The site on protein HRI1 from Agaricales posed a problem of mixed chemistry: a binder had to cover nonpolar and aromatic side chains on a set of strands while accommodating acidic residues and loop prolines. These structures and binding outcomes are predictions, with no experimental measurements behind them.

Target sequence: MPHTSASVSERRSIRWPPAPASEPTDTLVLSGATGVFVDVRFLKDAPGEGVLDWAFAGVKEELRDGGVRFVHHIDSRTLDARSVVDAGYNTPLPDGDTLEVGEMVNPATGRVAPYEEVWRERPTGSGGVLFVANAARTTWRARVGAWEVALGRGEDGGFWAWYAEWIDGAGNGGGGLGWRVPRCAGVREGRAGVVLLPLADGRWVNGARVSWQGEEWDVLEVSE

Starting 63-residue minibinder: MTRREYVRAAIVAVARRVFRERRAAGDSDEESMQAVYEAVFELTLRIMRGELTNEDLREIAAQ

Folding the sequences together gives this model.
Amino acid sequence: MPHTSASVSERRSIRWPPAPASEPTDTLVLSGATGVFVDVRFLKDAPGEGVLDWAFAGVKEELRDGGVRFVHHIDSRTLDARSVVDAGYNTPLPDGDTLEVGEMVNPATGRVAPYEEVWRERPTGSGGVLFVANAARTTWRARVGAWEVALGRGEDGGFWAWYAEWIDGAGNGGGGLGWRVPRCAGVREGRAGVVLLPLADGRWVNGARVSWQGEEWDVLEVSE
Amino acid sequence: MTRREYVRAAIVAVARRVFRERRAAGDSDEESMQAVYEAVFELTLRIMRGELTNEDLREIAAQ
């Protein structure tokens, strides 16, 4: 769809027919207007700060028949991300959610199978949009308004990911306004080690390469 | 109309028609949406598998 804005989507359910629908994860996808995306999925019932089910990032390609291929540039389940089969069709539903029907590997069987997913868009707030990846393409980060997500593969081969949301938690002593990190996995210092993108820094412009935290970052999408 | 437009029109028409028919038959919103999911799933698989021409999609949309 050509008229799009950046978005934050939460998966409400997945079904592998004929099995019933379920949702075993906290799944969040940040998508840019250009088709860049970052997708993180954490197991709901895992202990601690989070256990990663699947995380990947890349670019959507529109198919001639209106379907969408999600081209993976990095993927927590494989070093061969570009070979991942991930394509589907999105249909707006009367209740405002979106039904996705597609084909991808079912992790329970190891085989490509058709699936359906129901997605809900989350309010993004009045924030900026920034999608970046480091020069090596081993780390992808995104901010869409009140949401931020990051993922990457470390030098040791371990995969890490987290997401954050801005929460108006004003209250006596405990809340305050601020970013919270509901889930993280593989981060060396856990949630305390999470560092958010510094959007107030005016260096993040389209086409730029920005030095930050000892790495070079390509700006993949930014909007004010 | 492009292939993409025929596909979109067919899927939207089926979703709308199934929802309306189930509501008219007395199903709840939730039951009606479940029927929509099933119908859209089946149609979409046929489209993905290349089983439907643009003429087929036009006919589906017109039902």

Binder helix 1 ran from target E62 and D65 to T91 and P92, while helix 2 lay across target Y89, L99 and V101. Each trial modified the best design so far, termed the baseline.

## Trial 1: M48K

M48K, within the binding region of helix 2, had a roughly neutral influence on predicted binding. Methionine had touched target Y89, G102 and E103; lysine gave up G102 but formed a salt bridge with E103. The charge pair brought no evident benefit, and the baseline stood.

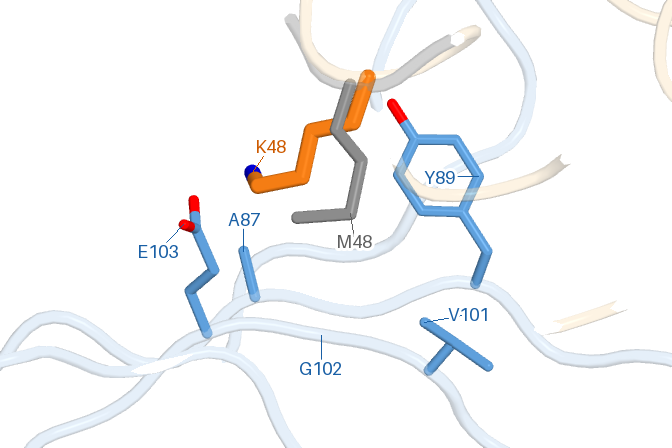
M48K beside target Y89, G102 and E103, with the old side chain gray, the new one orange and target residues blue. Throughout, dashed lines are the polar contacts of just the one model drawn; the text follows the consensus of the predictions, so the two can differ.

## Trial 2: E42P, M48R

E42P with M48R left the design a stronger predicted binder and became the baseline. Position 42 made no steady target contact in either form, and R48 retained only target Y89. Elsewhere, binder F19, M33 and L45 gained target P94, D95 and V101, respectively. Proline can bend a helix and may have reseated this one, but neither substitution was isolated.

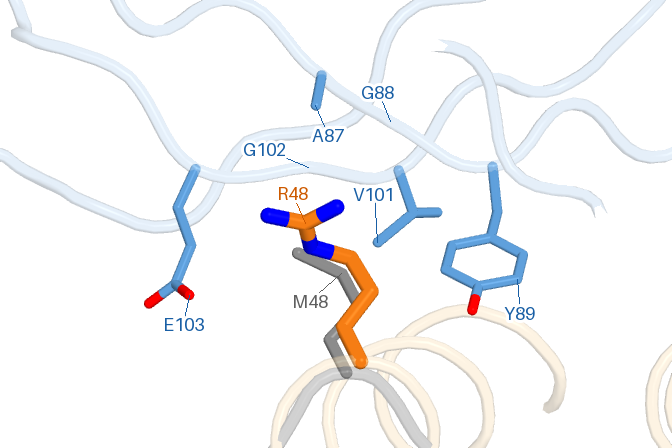
M48R beside target Y89, G102 and E103.

## Trial 3: M33N, T44V, L45Q, R48I

M33N, T44V, L45Q and R48I, placed in the baseline, seemed unfavorable to predicted binding and were dropped. N33 lost target L93 and only grazed P94 and D95, while Q45 lost target V101. V44 kept threonine's partners, and I48 added target E103, whose salt bridge with binder R49 disappeared. Replacing two nonpolar side chains with amides plausibly weakened the packing.

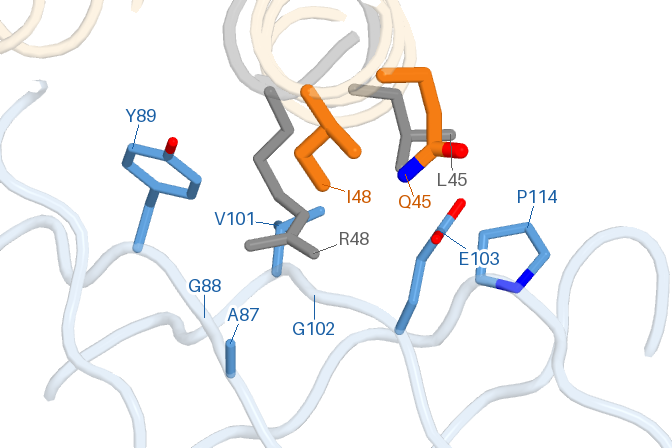
R48I and L45Q near target Y89, V101, E103 and P114.

## Trial 4: L45M

The computed effect of L45M was to lower affinity sharply, and leucine was retained. Methionine kept target V101 and P114 and added E103, while binder V12 reached target P92. However, binder R49 lost its salt bridge with target E103. The longer, more flexible side chain may have disturbed that pair or fitted less snugly than branched leucine.

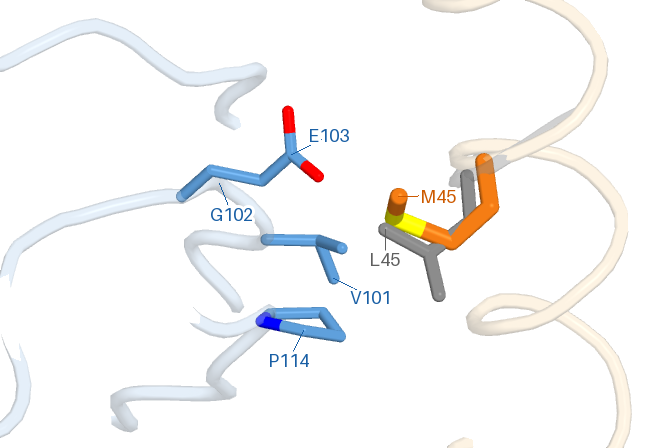
L45M beside target V101, E103 and P114.

## Trial 5: V14K

V14K, in helix 1, had an essentially neutral influence on modelled binding and was not kept. Neither valine nor lysine touched the target consistently, which probably explained the tolerance for an added charge.

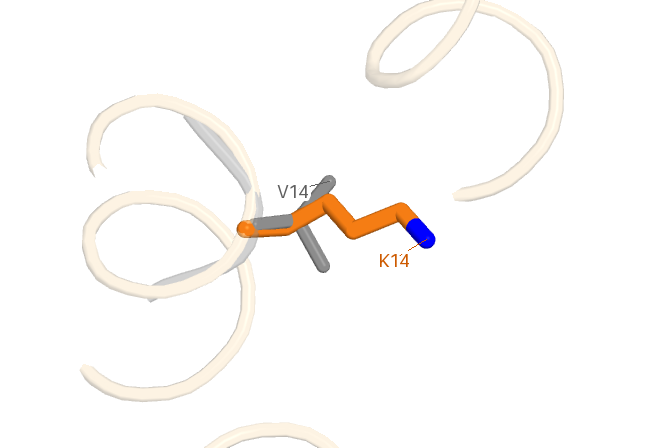
V14K, with no target residue near enough to be drawn.

## Trial 6: V7Q, F41V, T44F, L45F

V7Q, F41V, T44F and L45F left a far weaker predicted binder and were discarded. The variant could not be placed reliably on the target. In the baseline, V7 met target Y89, F41 lay against target P17, V101 and P114 through E116, and T44 and L45 shared target V101. Shrinking F41 while enlarging its neighbors may have spoiled this fit.

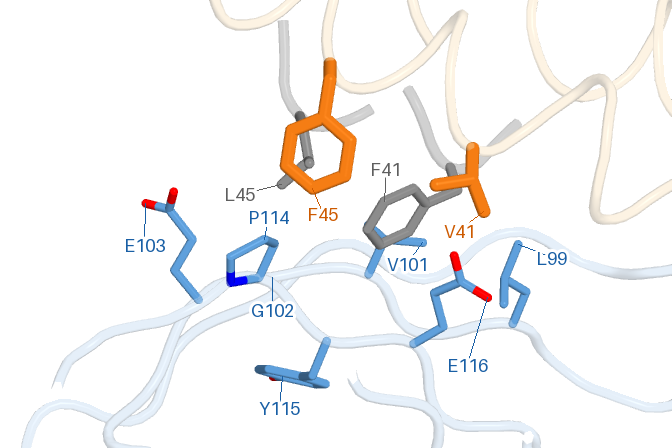
F41V and L45F near target V101, P114, Y115 and E116.

## Trial 7: R4A, T44A

R4A with T44A appeared strongly unfavorable to computed binding, so the baseline stood. A4 lost the salt bridge with target E62 and merely brushed the neighboring loop, while A44 kept target V101 but lost Y89. Binder L45 also left target V101. New contacts from binder V12 to target P92 and binder R48 to target E103 did not compensate. The lost charge at position 4 was a plausible cause, though untested alone.

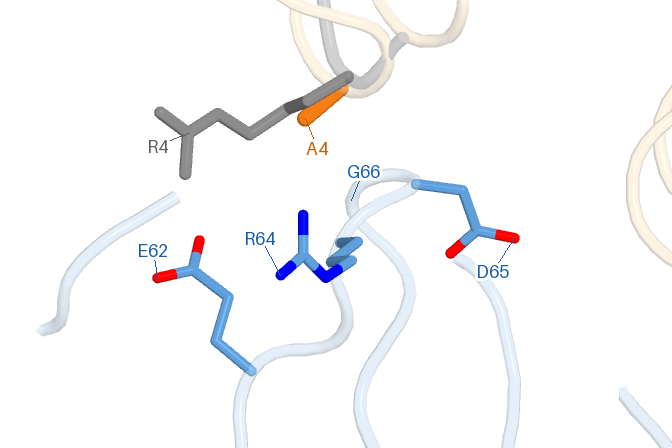
R4A beside target E62, R64, D65 and G66.

## Trial 8: V40A, F41W

Together, V40A and F41W greatly lowered predicted affinity and were rejected. No dependable binding arrangement emerged. V40 had covered target L99, which alanine might not reach, and tryptophan may have been too large for the space F41 occupied between target P17 and V101.

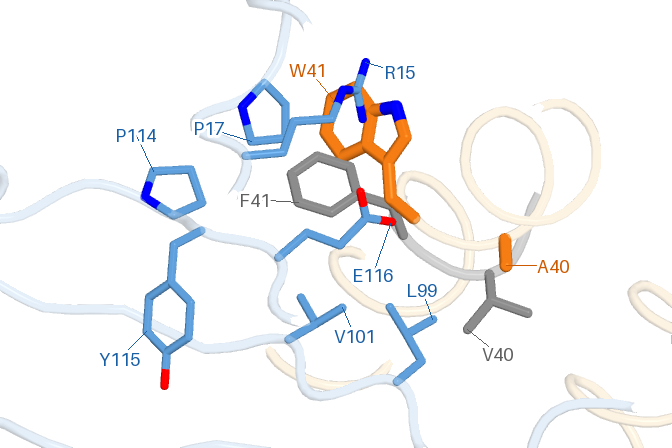
F41W and V40A near target P17, L99, V101 and Y115.

## Trial 9: R4Q, T44W

R4Q and T44W, both within the binding region, strongly disfavored modelled binding and were not adopted. The binder's placement became uncertain. Neutral glutamine could not reproduce the salt bridge with target E62, and tryptophan presumably crowded target Y89 and V101, where the small threonine had sat.

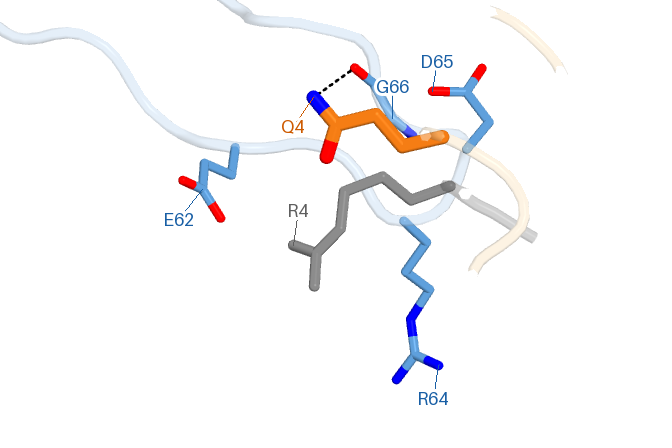
R4Q beside target E62, R64 and D65.

## Trial 10: Y37R

Y37R made the design a far stronger predicted binder and entered the baseline. On helix 2, tyrosine had contacted target L93 and V118, whereas arginine lay against target L99. Binder R4 gained a backbone-to-backbone hydrogen bond with target R64, and binder V7 and V40 reached target D65 and T91, respectively. Since R37 formed no salt bridge, the benefit may have come from a resettling of both helices.

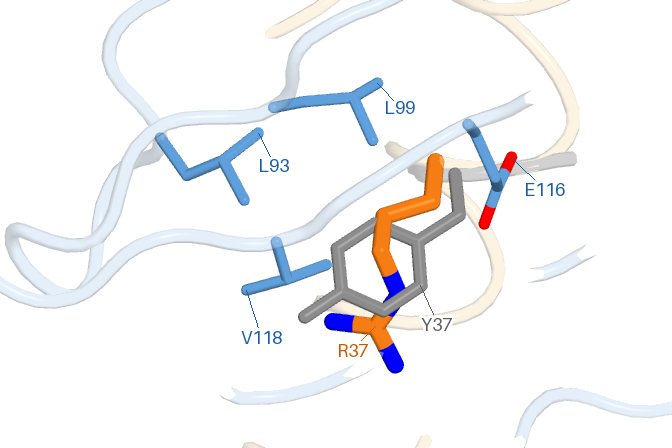
Y37R among target L93, L99, E116 and V118.

## Trial 11: E38D, R48I

E38D and R48I, placed in the baseline, seemed inconsequential for predicted binding and were not retained. D38 formed a salt bridge with target R15, where glutamate had made no lasting contact. I48 touched only target G102, giving up arginine's salt bridge with target D65 and its contacts with G88 and Y89. Binder V40 also lost target T91. Gains and losses may have cancelled.

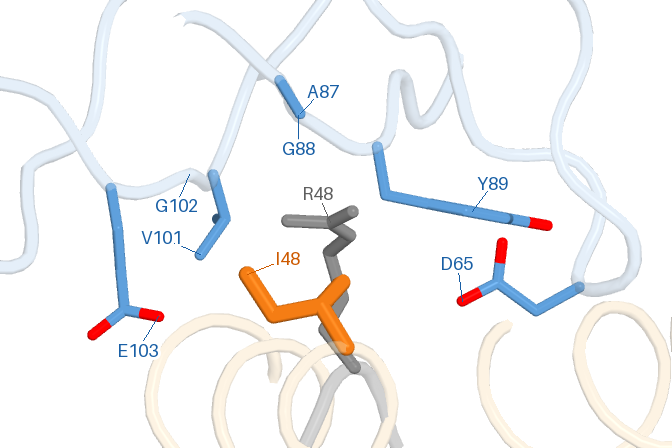
R48I near target D65, G88, Y89 and G102.

## Trial 12: R3D, V7F, F41K, L45W

The combined effect of R3D, V7F, F41K and L45W was a steep fall in computed affinity, leaving the baseline unchanged. No credible complex was obtained. Aspartate at position 3 may have repelled target D65, and lysine would have put a charge where F41 covered target P17 and V101. The added bulk at positions 7 and 45 could also have contributed.

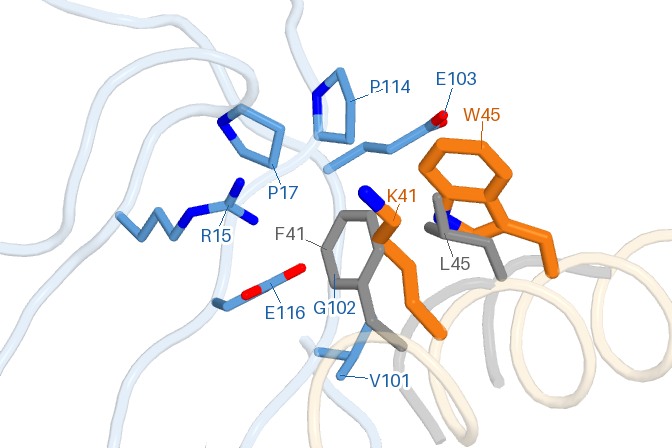
F41K and L45W near target P17, V101, E103 and P114.

## Trial 13: R48Y

R48Y strongly disfavored predicted binding, and arginine stayed. Tyrosine touched target A87, G88 and E103 but lost Y89 and the salt bridge with D65. On helix 1, R4 lost its hydrogen bond with target R64, while V7 and I11 left target D65 and Y89, respectively. A rigid ring at position 48 may therefore have shifted the neighboring helix.

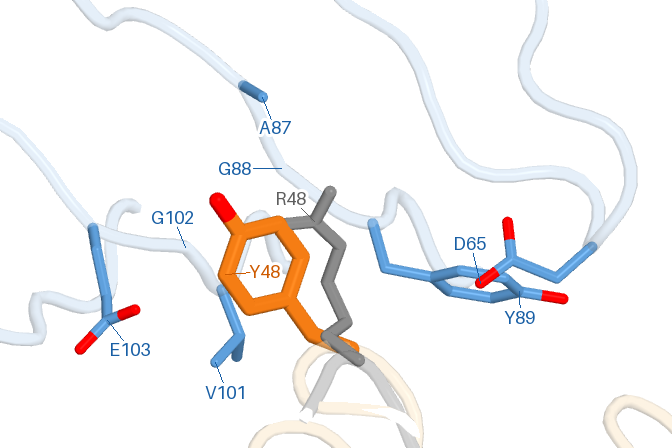
R48Y near target D65, A87, G88, Y89 and E103.

## Trial 14: V7Y, F41Y, L45W, R48S

V7Y, F41Y, L45W and R48S left a much weaker modelled binder and were set aside. Its position on the target was unresolved. Larger aromatics may have overfilled the surface around target Y89, V101 and P114, while serine could not supply arginine's salt bridge with target D65. Their individual effects could not be separated.

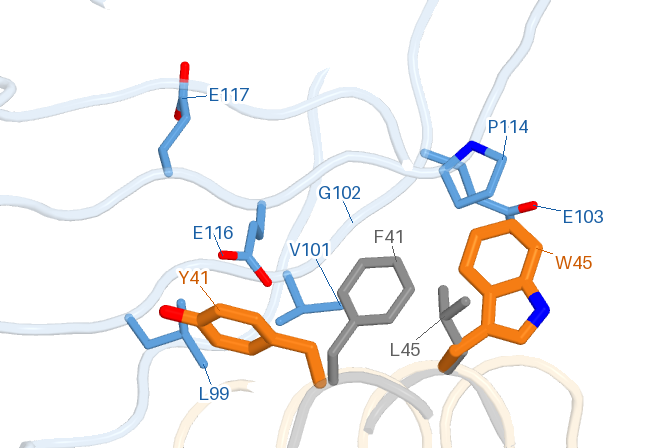
F41Y and L45W, laid onto the earlier design's pose, near target V101, E103, P114 and E116.

## Trial 15: R4K, I11L, E38D, T44A

R4K, I11L, E38D and T44A appeared favorable to predicted binding, and all four joined the baseline. K4 preserved the salt bridge with target E62, though not the backbone hydrogen bond, and D38 paired with target R15. L11 and A44 kept target T91 and V101, respectively, but both left target Y89, which binder I47 now contacted. Binder V12 reached target P92, and binder R48 turned from target D65 toward E103.

No single substitution could be credited. However, the tolerance of T44A here suggested that R4A had been the greater liability in trial 7.

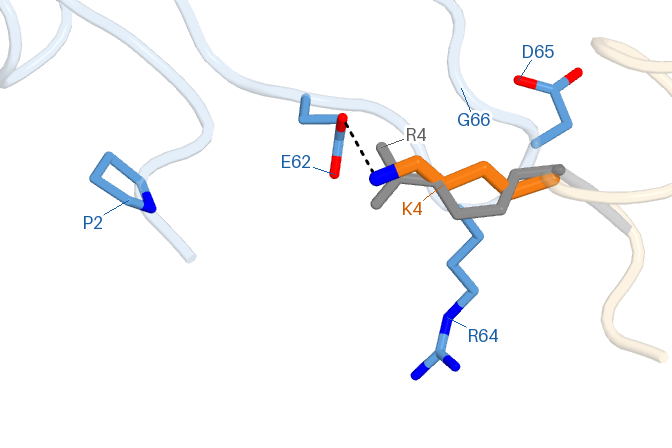
R4K beside target E62, R64, D65 and G66.

## Trial 16: R37Y, R48M

R37Y with R48M kept computed affinity about unchanged, and the baseline stood. Y37 retained target L99 and added V118, while M48 kept target Y89 and E103, adding G102 but losing the E103 salt bridge. The contacts did not explain why reversing Y37R cost so little; its benefit may have depended on the surrounding residues.

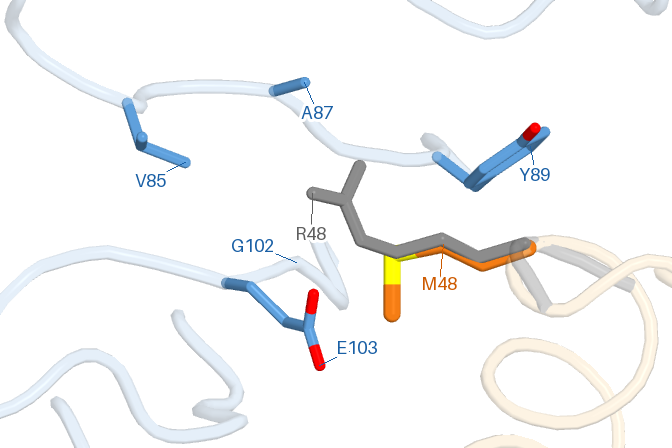
R48M beside target Y89, G102 and E103.

## Final design and interface preferences

The best design came from trial 15 and carried R4K, I11L, Y37R, E38D, E42P, T44A and M48R. It was predicted to bind far better than the start, through a confidently modelled interface.

Final sequence: MTRKEYVRAALVAVARRVFRERRAAGDSDEESMQAVRDAVFPLALRIRRGELTNEDLREIAAQ

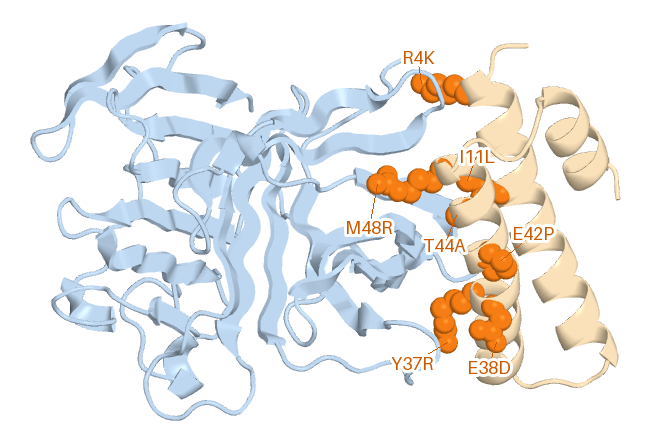
The final complex, with the target pale blue, the binder pale orange and side chains differing from the start as orange spheres.

The predictions favored a closely fitted nonpolar center on helix 2: valine at position 40 against target L99, phenylalanine at 41 between target P17 and V101, a small residue at 44, and leucine at 45 against target V101 and P114. Binder F19 and M33 extended this packing to target P94. Around the center, they favored complementary charges: lysine or arginine at position 4 for target E62, and R49 for target E103. Binder D38 paired with target R15, although its own benefit was unproven. Arginine at 37 helped greatly in one background, and position 48 accommodated long, flexible side chains, charged or not.

The predictions disfavored methionine at 45 and tyrosine at 48, each tested alone. They also disfavored every combination that replaced F41, removed the positive charge at position 4, or put an aromatic ring at 44 or 45.